User: The target is a PsbP C-terminal domain-containing protein from Candidatus Coatesbacteria: MRKALLILSALVLAASATTTGGGATGPTFSATIGGVAVDVVLPNEDWSKGTVSLNKFTINGPSSVIITVTPLTSAVGLDTTDMDALCKDKLAEKANAATTGTKVVVDKNSAGVTYALRSYESGGNVYFVGVSGTGTCGVMFYAKVPTAQKTSVQNALKSILGVVALSK
The starting binder is a nanobody: QVQLVESGGGLVQAGGSLRLSCAASGSTFRIAFAGWYRQAPGKQRELVATIYSGGGAEYADSVKGRFTISRDNAKNTVYLQMNSLKPEDTAVYYCRHFVDSDGEYRFYWGQGTQVTVSS

Predicted structure:
């Protein structure tokens, strides 16, 4: 029962977007940050929408995992090579380290979003940075988690980035 | 506005060296990452080297071991040291900076500098 199946509303059926990487359809929601509407499909019901403010929202996961999502104007209009370069730069900044990390994925999803995801392990933690953009808007996904959560968070981020839609 | 000016190109014999510079001027800003690209006549522009704000660098396979990218943040300048030059390195070289000005990021391109390597 608690499916995330929206009934409907109108078309919100956009909520019928499929998930990837996670298997069955998880909860869906939209949040607007920095004037960017972000349509999210979560991997499954263990994940949920967190807090939302004008310039940030969070996604909550198992074991107190938090993914932070913020606007990122530097992601606008980038091709896959440049998006991956931006991802490397933001990962180095978030990890405060001279690193390019490990590439998880660089691609363009069916909603027309170009994205890159990289990770870096240090000190018993894994830093994840995902960057996503269209020709008009962009966002960054960030998480720092204990290494024990690496696979779960990596799979969740691949699933989320693989179907996220952005509009402005 | 940020302006990028390349210098250091020219004519050199095979086996020689050149050092390209790309100086950025303008309002207060930080170079987040930068790269050198090159375009030979009749070919597509290709990435040669990238340097990131964390200090890491990456190179195209065709130049690894011969070219070194570096940056001097105090001078807002990015360099490409090119050693053991070959005729196939002949191209117009362009720098591109990804510039952060108070959280606003933009790409800027230089106008290009010619490198010609004679046999």
């Amino acid at each position: 029962m608690r499916k995330a199946l929206l009934i409907l509303s109108a078309l919100v059926l956009a909520a019928s977007a499929t998930t990837t990487g996670g298997g069955a359809t998880g909860p869906t929601f939209s949040a607007t940050i920095g004037g960017v509407a972000v349509d999210v499909v979560l991997p499954n019901e263990d994940w949920s929408k967190g807090t939302v403010s004008l310039n940030k929202f969070t996604i909550n996961g198992p074991s107190s995992v938090i993914i932070t999502v913020t606007p990122l104007t530097s992601a606008v209009g980038l091709d896959t090579t440049d998006m991956d370069a931006l991802c490397k730069d933001k990962l180095a900044e978030k990890a405060n380290a001279a690193t390019t990390g490990t590439k998880v994925v660089v691609d363009k999803n069916s909603a027309g979003v170009t994205y890159a995801l990289r990770s870096y392990e240090s000190g018993g933690n894994v830093y994840f940075v995902g960057v996503s953009g269209t020709g008009t808007c962009g966002v960054m996904f960030y998480a720092k988690v204990p290494t024990a959560q690496k696979t779960s968070v990596q799979n969740a981020l691949k699933s989320i980035l693989g179907v996220v839609a952005l509009s402005k | 506005q940020v302006q990028l000016v390349e210098s250091g190109g020219g004519l050199v014999q095979a086996g020689g060296s050149l050092r390209l510079s790309c100086a950025a001027s303008g309002s207060t800003f930080r170079i987040a990452f930068a790269g050198w690209y090159r375009q030979a006549p009749g070919k597509q522009r290709e990435l040669v080297a990238t340097i990131y704000s964390g200090g890491g660098a990456e190179y195209a396979d065709s130049v690894k071991g011969r070219f070194t990218i570096s940056r001097d943040n105090a001078k807002n300048t990015v360099y490409l040291q090119m050693n053991s030059l070959k005729p196939e390195d002949t191209a117009v070289y362009y720098c591109r900076h990804f510039v952060d000005s108070d959280g606003e990021y933009r790409f800027y391109w230089g106008q290009g500098t010619q490198v010609t390597v004679s046999s």
Where do they meet?

Advisor: The site is mostly helical, comprising target T73, S74 and a stretch from D82 to E93 that mixes charged residues with the nonpolar A85 and L86. Target loops add L78 and N96 through T100. Numbering is sequential along each chain, rather than by an antibody scheme. All structures and binding outcomes here are computed, not measured. Each variant is compared with the parent sequence, meaning the best design up to that point.

User: What's F33->L in the binder's CDR1 likely to do to binding?

Advisor: Likely diminish it. Binder F33 rests against target A85, L86 and D89, and with leucine the complex cannot be placed reliably. Leucine is still hydrophobic, but it may not cover this helix surface as a flat ring does. F33 stays.

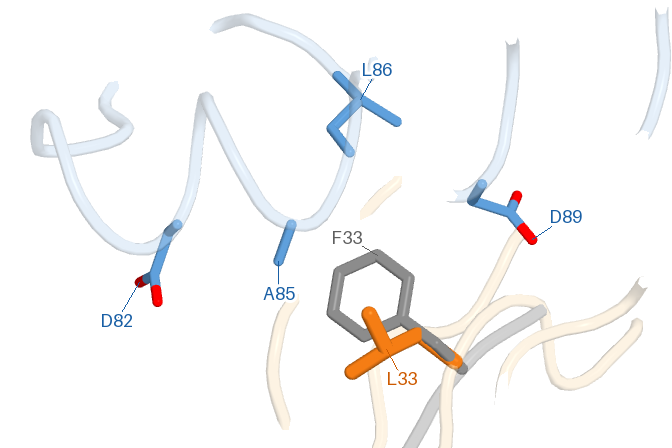
F33->L near target D82, A85, L86 and D89, with the old side chain gray, the new one orange and target residues blue. Each close-up shows one of several predicted models, with close polar atoms joined by dashes; the text counts only contacts that most of the models share.

User: Does A32->E, next door, strengthen binding?

Advisor: Yes, predicted binding is much stronger. Binder A32 only grazes target D89, whereas glutamate reaches target K90 and forms a salt bridge, which apparently outweighs having the negative D89 nearby. Binder F98 and Y105 also pick up target L78 and T73 respectively, while binder F33 loses contact with D89. This variant becomes the parent sequence.

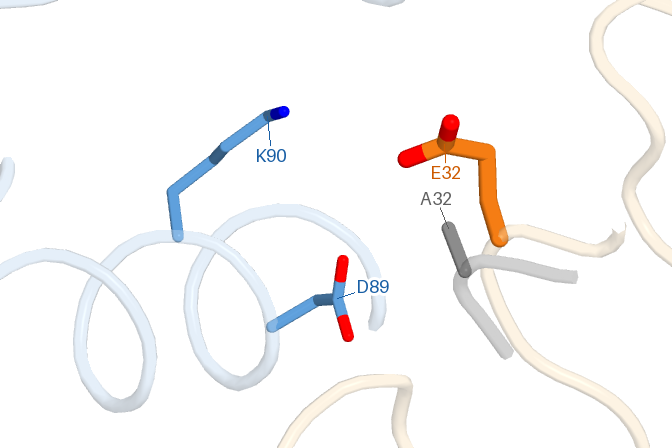
A32->E with target D89 and K90.

User: What would you expect S53->T in CDR2 to do, if anything?

Advisor: Probably nothing. Binder S53 hydrogen-bonds to target D89 through both backbone and side chain. Threonine keeps a hydroxyl and the same bonding, and its extra methyl adds no evident benefit. S53 is retained.

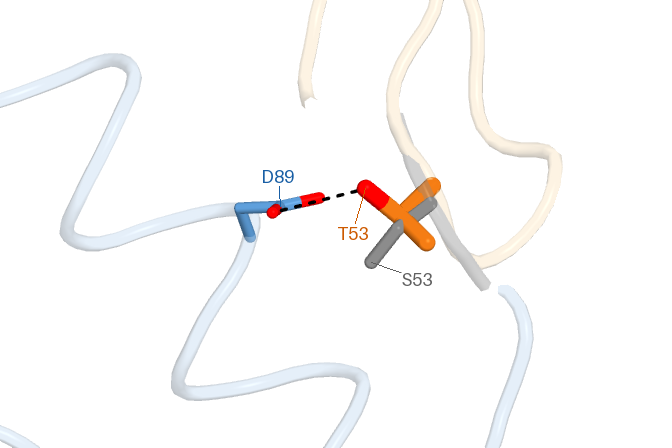
S53->T with target D89.

User: With E32->Y and F33->P together, would the binder hold on more firmly?

Advisor: No, far less firmly in the prediction, and no dependable arrangement emerges. Tyrosine lacks the charge that pairs binder E32 with target K90. Proline removes the ring lying against target A85 and L86 and constrains the CDR1 backbone. Either could be responsible, and neither is kept.

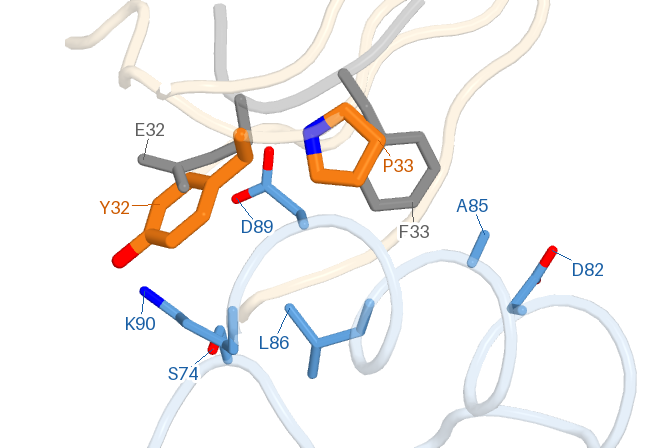
E32->Y and F33->P near target A85, L86, D89 and K90.

User: If G55->D were the only difference from the parent sequence, would binding remain the same?

Advisor: No, it is predicted to fall sharply, leaving the binder's placement uncertain. Binder G55, in CDR2, has no consistent contact with the target, so the contacts do not explain this result. The parent sequence stands.

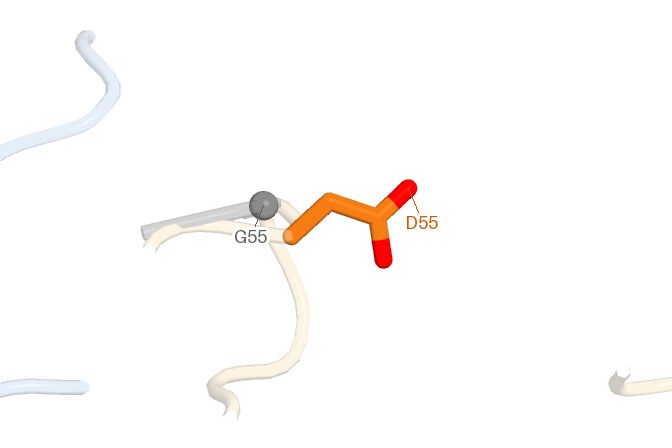
G55->D, with no target residue close enough to be drawn.

User: What's F33->W likely to do?

Advisor: Likely diminish binding greatly. Binder F33 fits against target A85 and L86, but the tryptophan variant has no trustworthy bound position. Its double ring may be too bulky for the space, which suggests that being aromatic is not enough. The change is dropped.

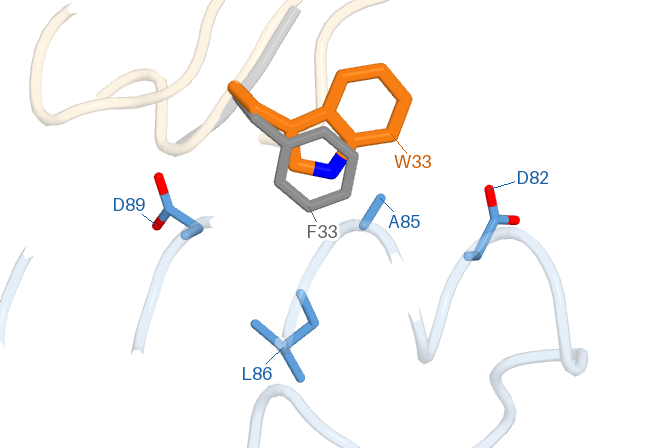
F33->W laid onto the earlier design's pose, near target D82, A85, L86 and D89.

User: Does R96->K in CDR3 strengthen binding?

Advisor: No, predicted binding gets weaker. Lysine preserves binder R96's salt bridge to target D82, but binder F98 loses target L78 while binder F33 regains target D89. Arginine's longer reach and broad guanidinium group may hold the interface in a better position. R96 stays.

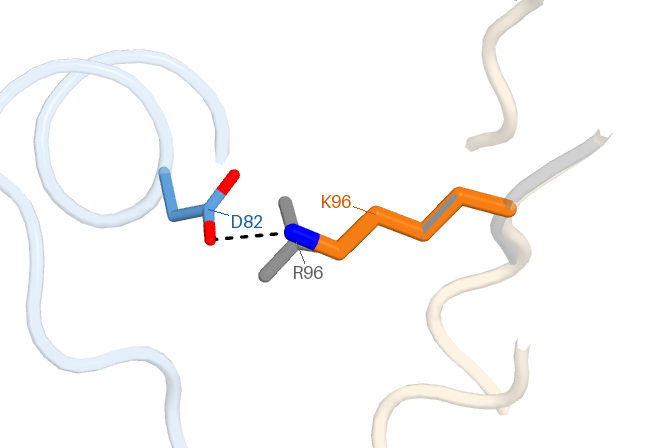
R96->K with target D82, the old binder laid onto the new pose.

User: What do you expect from E58->K in CDR2?

Advisor: Probably much weaker binding. Binder E58 lies against target K88 and T100 and forms a salt bridge with K88. The lysine variant yields no convincing complex, plausibly because reversing the charge turns that attraction into repulsion. E58 is retained.

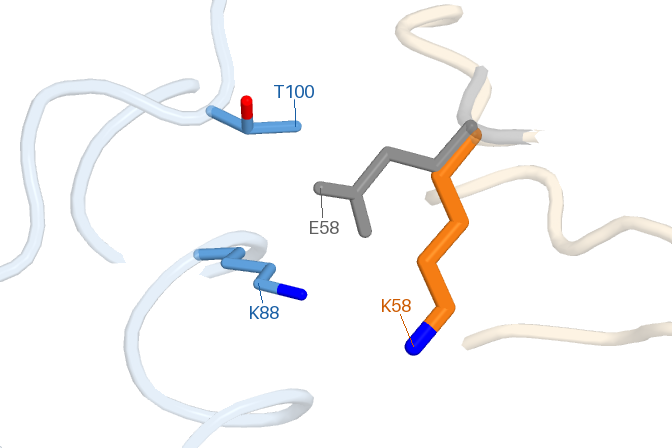
E58->K laid onto the earlier design's pose, near target K88 and T100.

User: Would the binder grip more firmly with G56->A?

Advisor: Yes, it is predicted to. Binder G56, in CDR2, just brushes target A98, while alanine settles against both A98 and T99. The added methyl seems to fill a small gap beside this target loop. The new parent sequence carries E32 and A56.

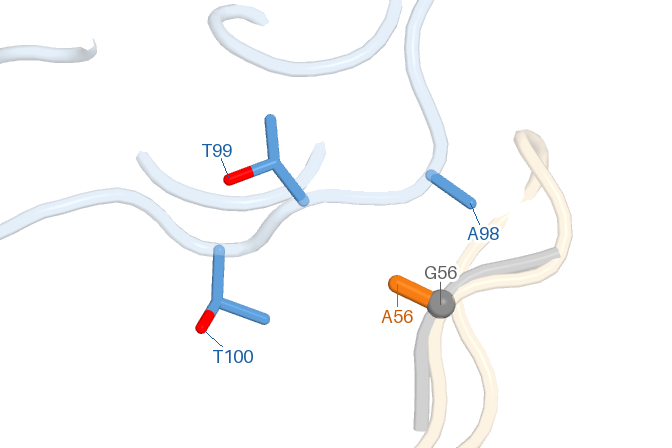
G56->A with target A98, T99 and T100.

User: If S53->T were the only difference from this parent sequence, would binding remain the same?

Advisor: Yes, it is expected to stay about the same. With binder A56 present, threonine again reproduces serine's backbone and side-chain hydrogen bonds to target D89. The two small hydroxyl residues appear interchangeable here, and S53 remains.

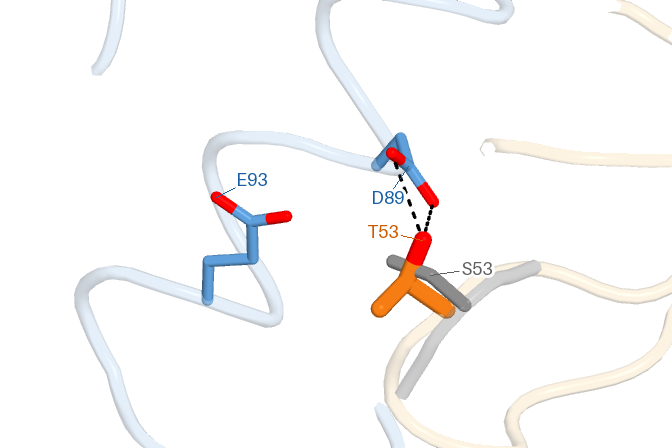
S53->T with target D89 and E93.

User: What are T28->I and G55->D together likely to do?

Advisor: Likely enhance binding. Binder position 28, in CDR1, has no regular target contact with either side chain. Binder D55 now skims target A98, and binder S53 gains contact with target E93, which may reflect a small shift of CDR2. These contacts hardly explain the gain, and neither change can take the credit. G55->D alone fares badly before A56 is present, so its effect seems to depend on the surrounding sequence. Both changes enter the parent sequence.

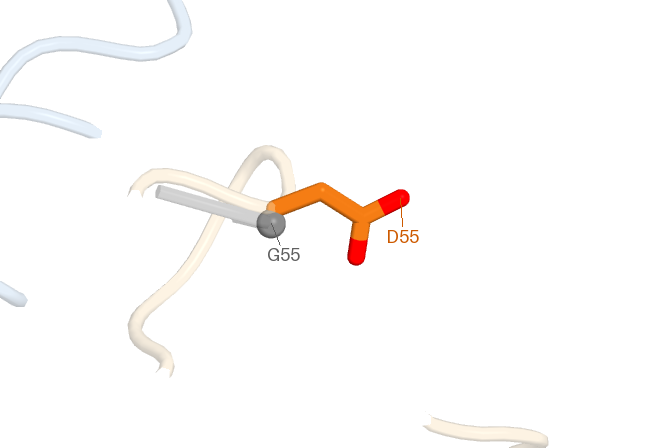
G55->D, with no target residue near enough to be drawn.

User: Does Y52->H in CDR2 strengthen binding?

Advisor: No, predicted binding gets far weaker, and the model cannot settle on a complex. Binder Y52 lies among target A85, K88, D89 and T100, bridging helix and loop. Histidine's smaller, more polar ring probably covers that surface poorly. Y52 stays.

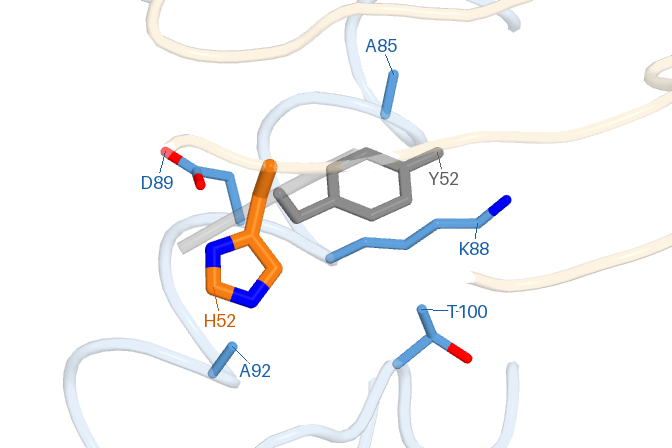
Y52->H near target A85, K88, D89, A92 and T100.

User: What would you expect F33->A to do?

Advisor: Probably weaken binding severely. Alanine removes the ring that binder F33 sets against target A85, L86 and D89, and no reliable binding position is found. Since leucine and tryptophan also fare worse, this spot appears to need phenylalanine's particular size and shape. The change is discarded.

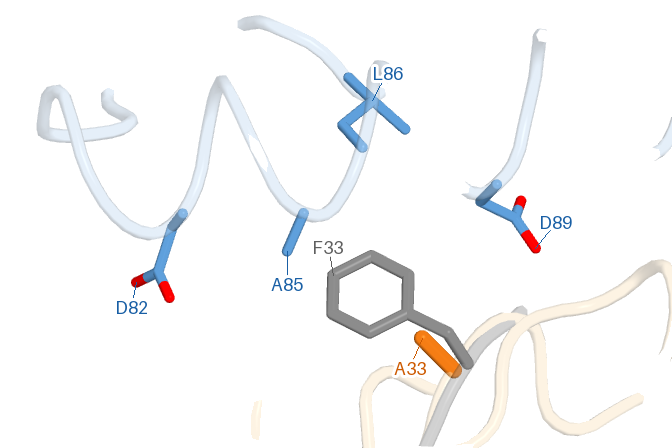
F33->A laid onto the earlier design's pose, near target D82, A85, L86 and D89.

User: With R96->L, would the binder hold the target more firmly?

Advisor: No, much less firmly, by prediction. Leucine cannot replace binder R96's salt bridge to target D82 and makes no lasting target contact. Binder F33 also loses target L86 and D89, and binder F98 loses target S74. Arginine therefore seems to steady the neighboring rings as well as supply charge, and it stays.

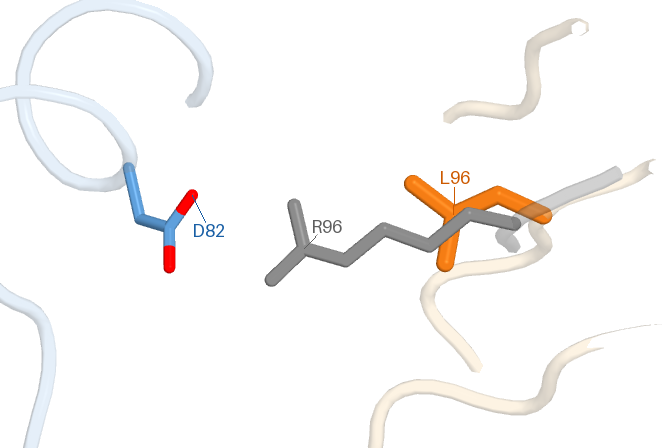
R96->L with target D82.

User: If Y52->F were the only difference, would binding remain the same?

Advisor: Yes, the prediction is about the same. Phenylalanine keeps binder Y52's contacts with target A85, K88, D89 and T100, and binder E58 gains a hydrogen bond to T100 with no net benefit. The six-membered ring seems to matter more than the hydroxyl. The parent sequence keeps Y52.

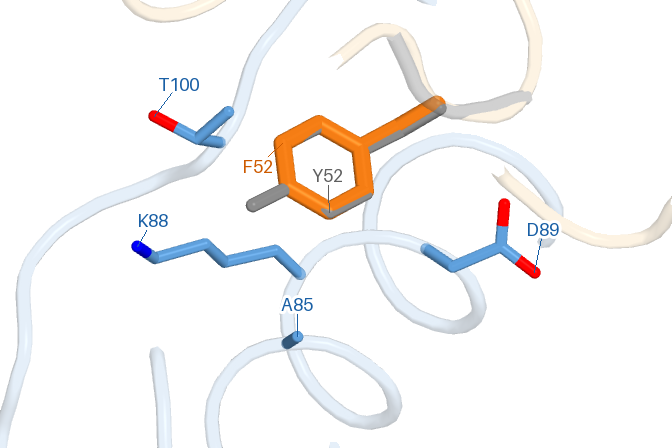
Y52->F with target A85, K88, D89 and T100.

User: What are R96->L and F98->T, both in CDR3, likely to do?

Advisor: Likely diminish binding greatly, with no credible complex to inspect. Leucine gives up the charge paired with target D82, and threonine removes the ring touching target S74 and L78. R96->L alone already causes a large predicted loss, so the effect of F98->T is unknown. Neither is carried forward.

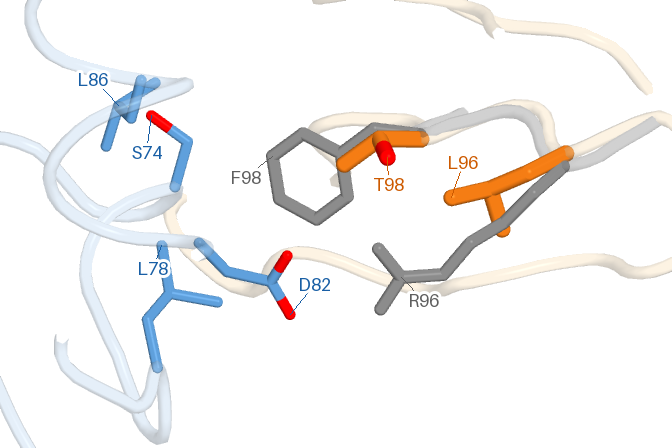
R96->L and F98->T laid onto the earlier design's pose, near target S74, L78, D82 and L86.

User: Does S53->Y strengthen binding?

Advisor: Yes, predicted binding improves. Binder S53 touches target D89, A92 and E93. Tyrosine gives up the side-chain hydrogen bond and close packing with D89, but keeps the backbone bond and lies against A92 and E93. A broad ring may cover this part of the helix well enough to repay that loss. Y53 joins the parent sequence.

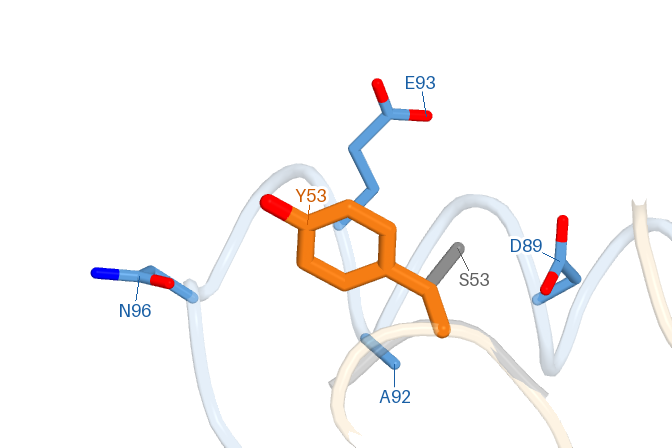
S53->Y with target D89, A92, E93 and N96.

User: What do you expect Y53->D to do?

Advisor: Probably weaken binding. Binder D53 keeps the backbone hydrogen bond to target D89 and still touches target E93, but loses target A92 and puts a negative charge close to D89. Less coverage and charge repulsion could both contribute. Y53 stays.

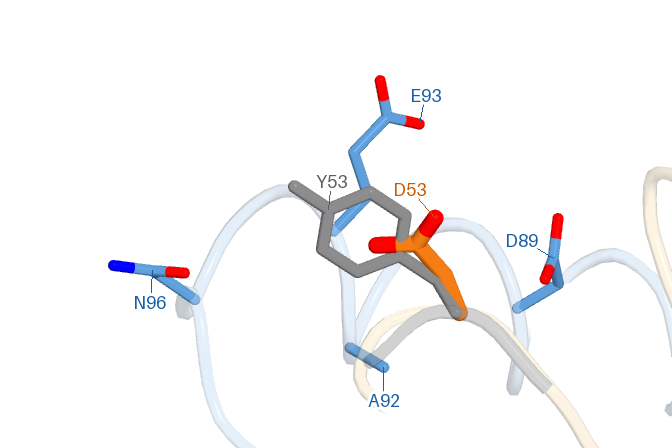
Y53->D with target D89, A92, E93 and N96.

User: Which design comes out best overall?

Advisor: The one carrying T28->I, A32->E, S53->Y, G55->D and G56->A. Its interface is modelled with confidence, and its predicted binding is far better than that of the start.
Its sequence is: QVQLVESGGGLVQAGGSLRLSCAASGSIFRIEFAGWYRQAPGKQRELVATIYYGDAAEYADSVKGRFTISRDNAKNTVYLQMNSLKPEDTAVYYCRHFVDSDGEYRFYWGQGTQVTVSS

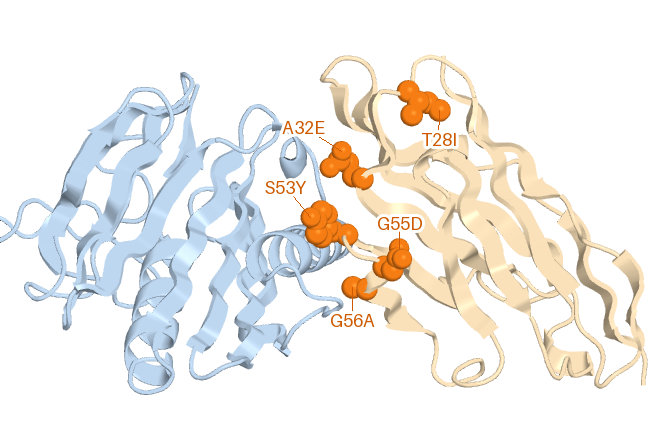
The whole final complex, with the target pale blue, the binder pale orange and side chains that differ from the start as orange spheres.

User: What does this target want from a binder?

Advisor: The predictions favor matched charges around an aromatic center. Binder E32 pairs with target K90, binder E58 with target K88, and binder R96 with target D82, where arginine does better than lysine.

For the rings, they favor phenylalanine at binder position 33, against target A85 and L86, and tyrosine or phenylalanine at 52, between helix and loop. At binder position 53, tyrosine does best of the residues tried, covering target A92 and E93 while the backbone bonds to target D89. At binder position 56, alanine beats glycine beside target A98 and T99. Binder F98, Y105 and F107 complete the interface at target T73, S74 and D82, though no variant isolates their contributions. Binder I28 and D55 are supported only as a pair, with A56 present.

The predictions argue against resizing binder F33, putting histidine at 52, reversing the charge at 58 or removing it at 96. They also disfavor aspartate at 53, where it faces target D89 without the compensating salt bridge that binder E32 has.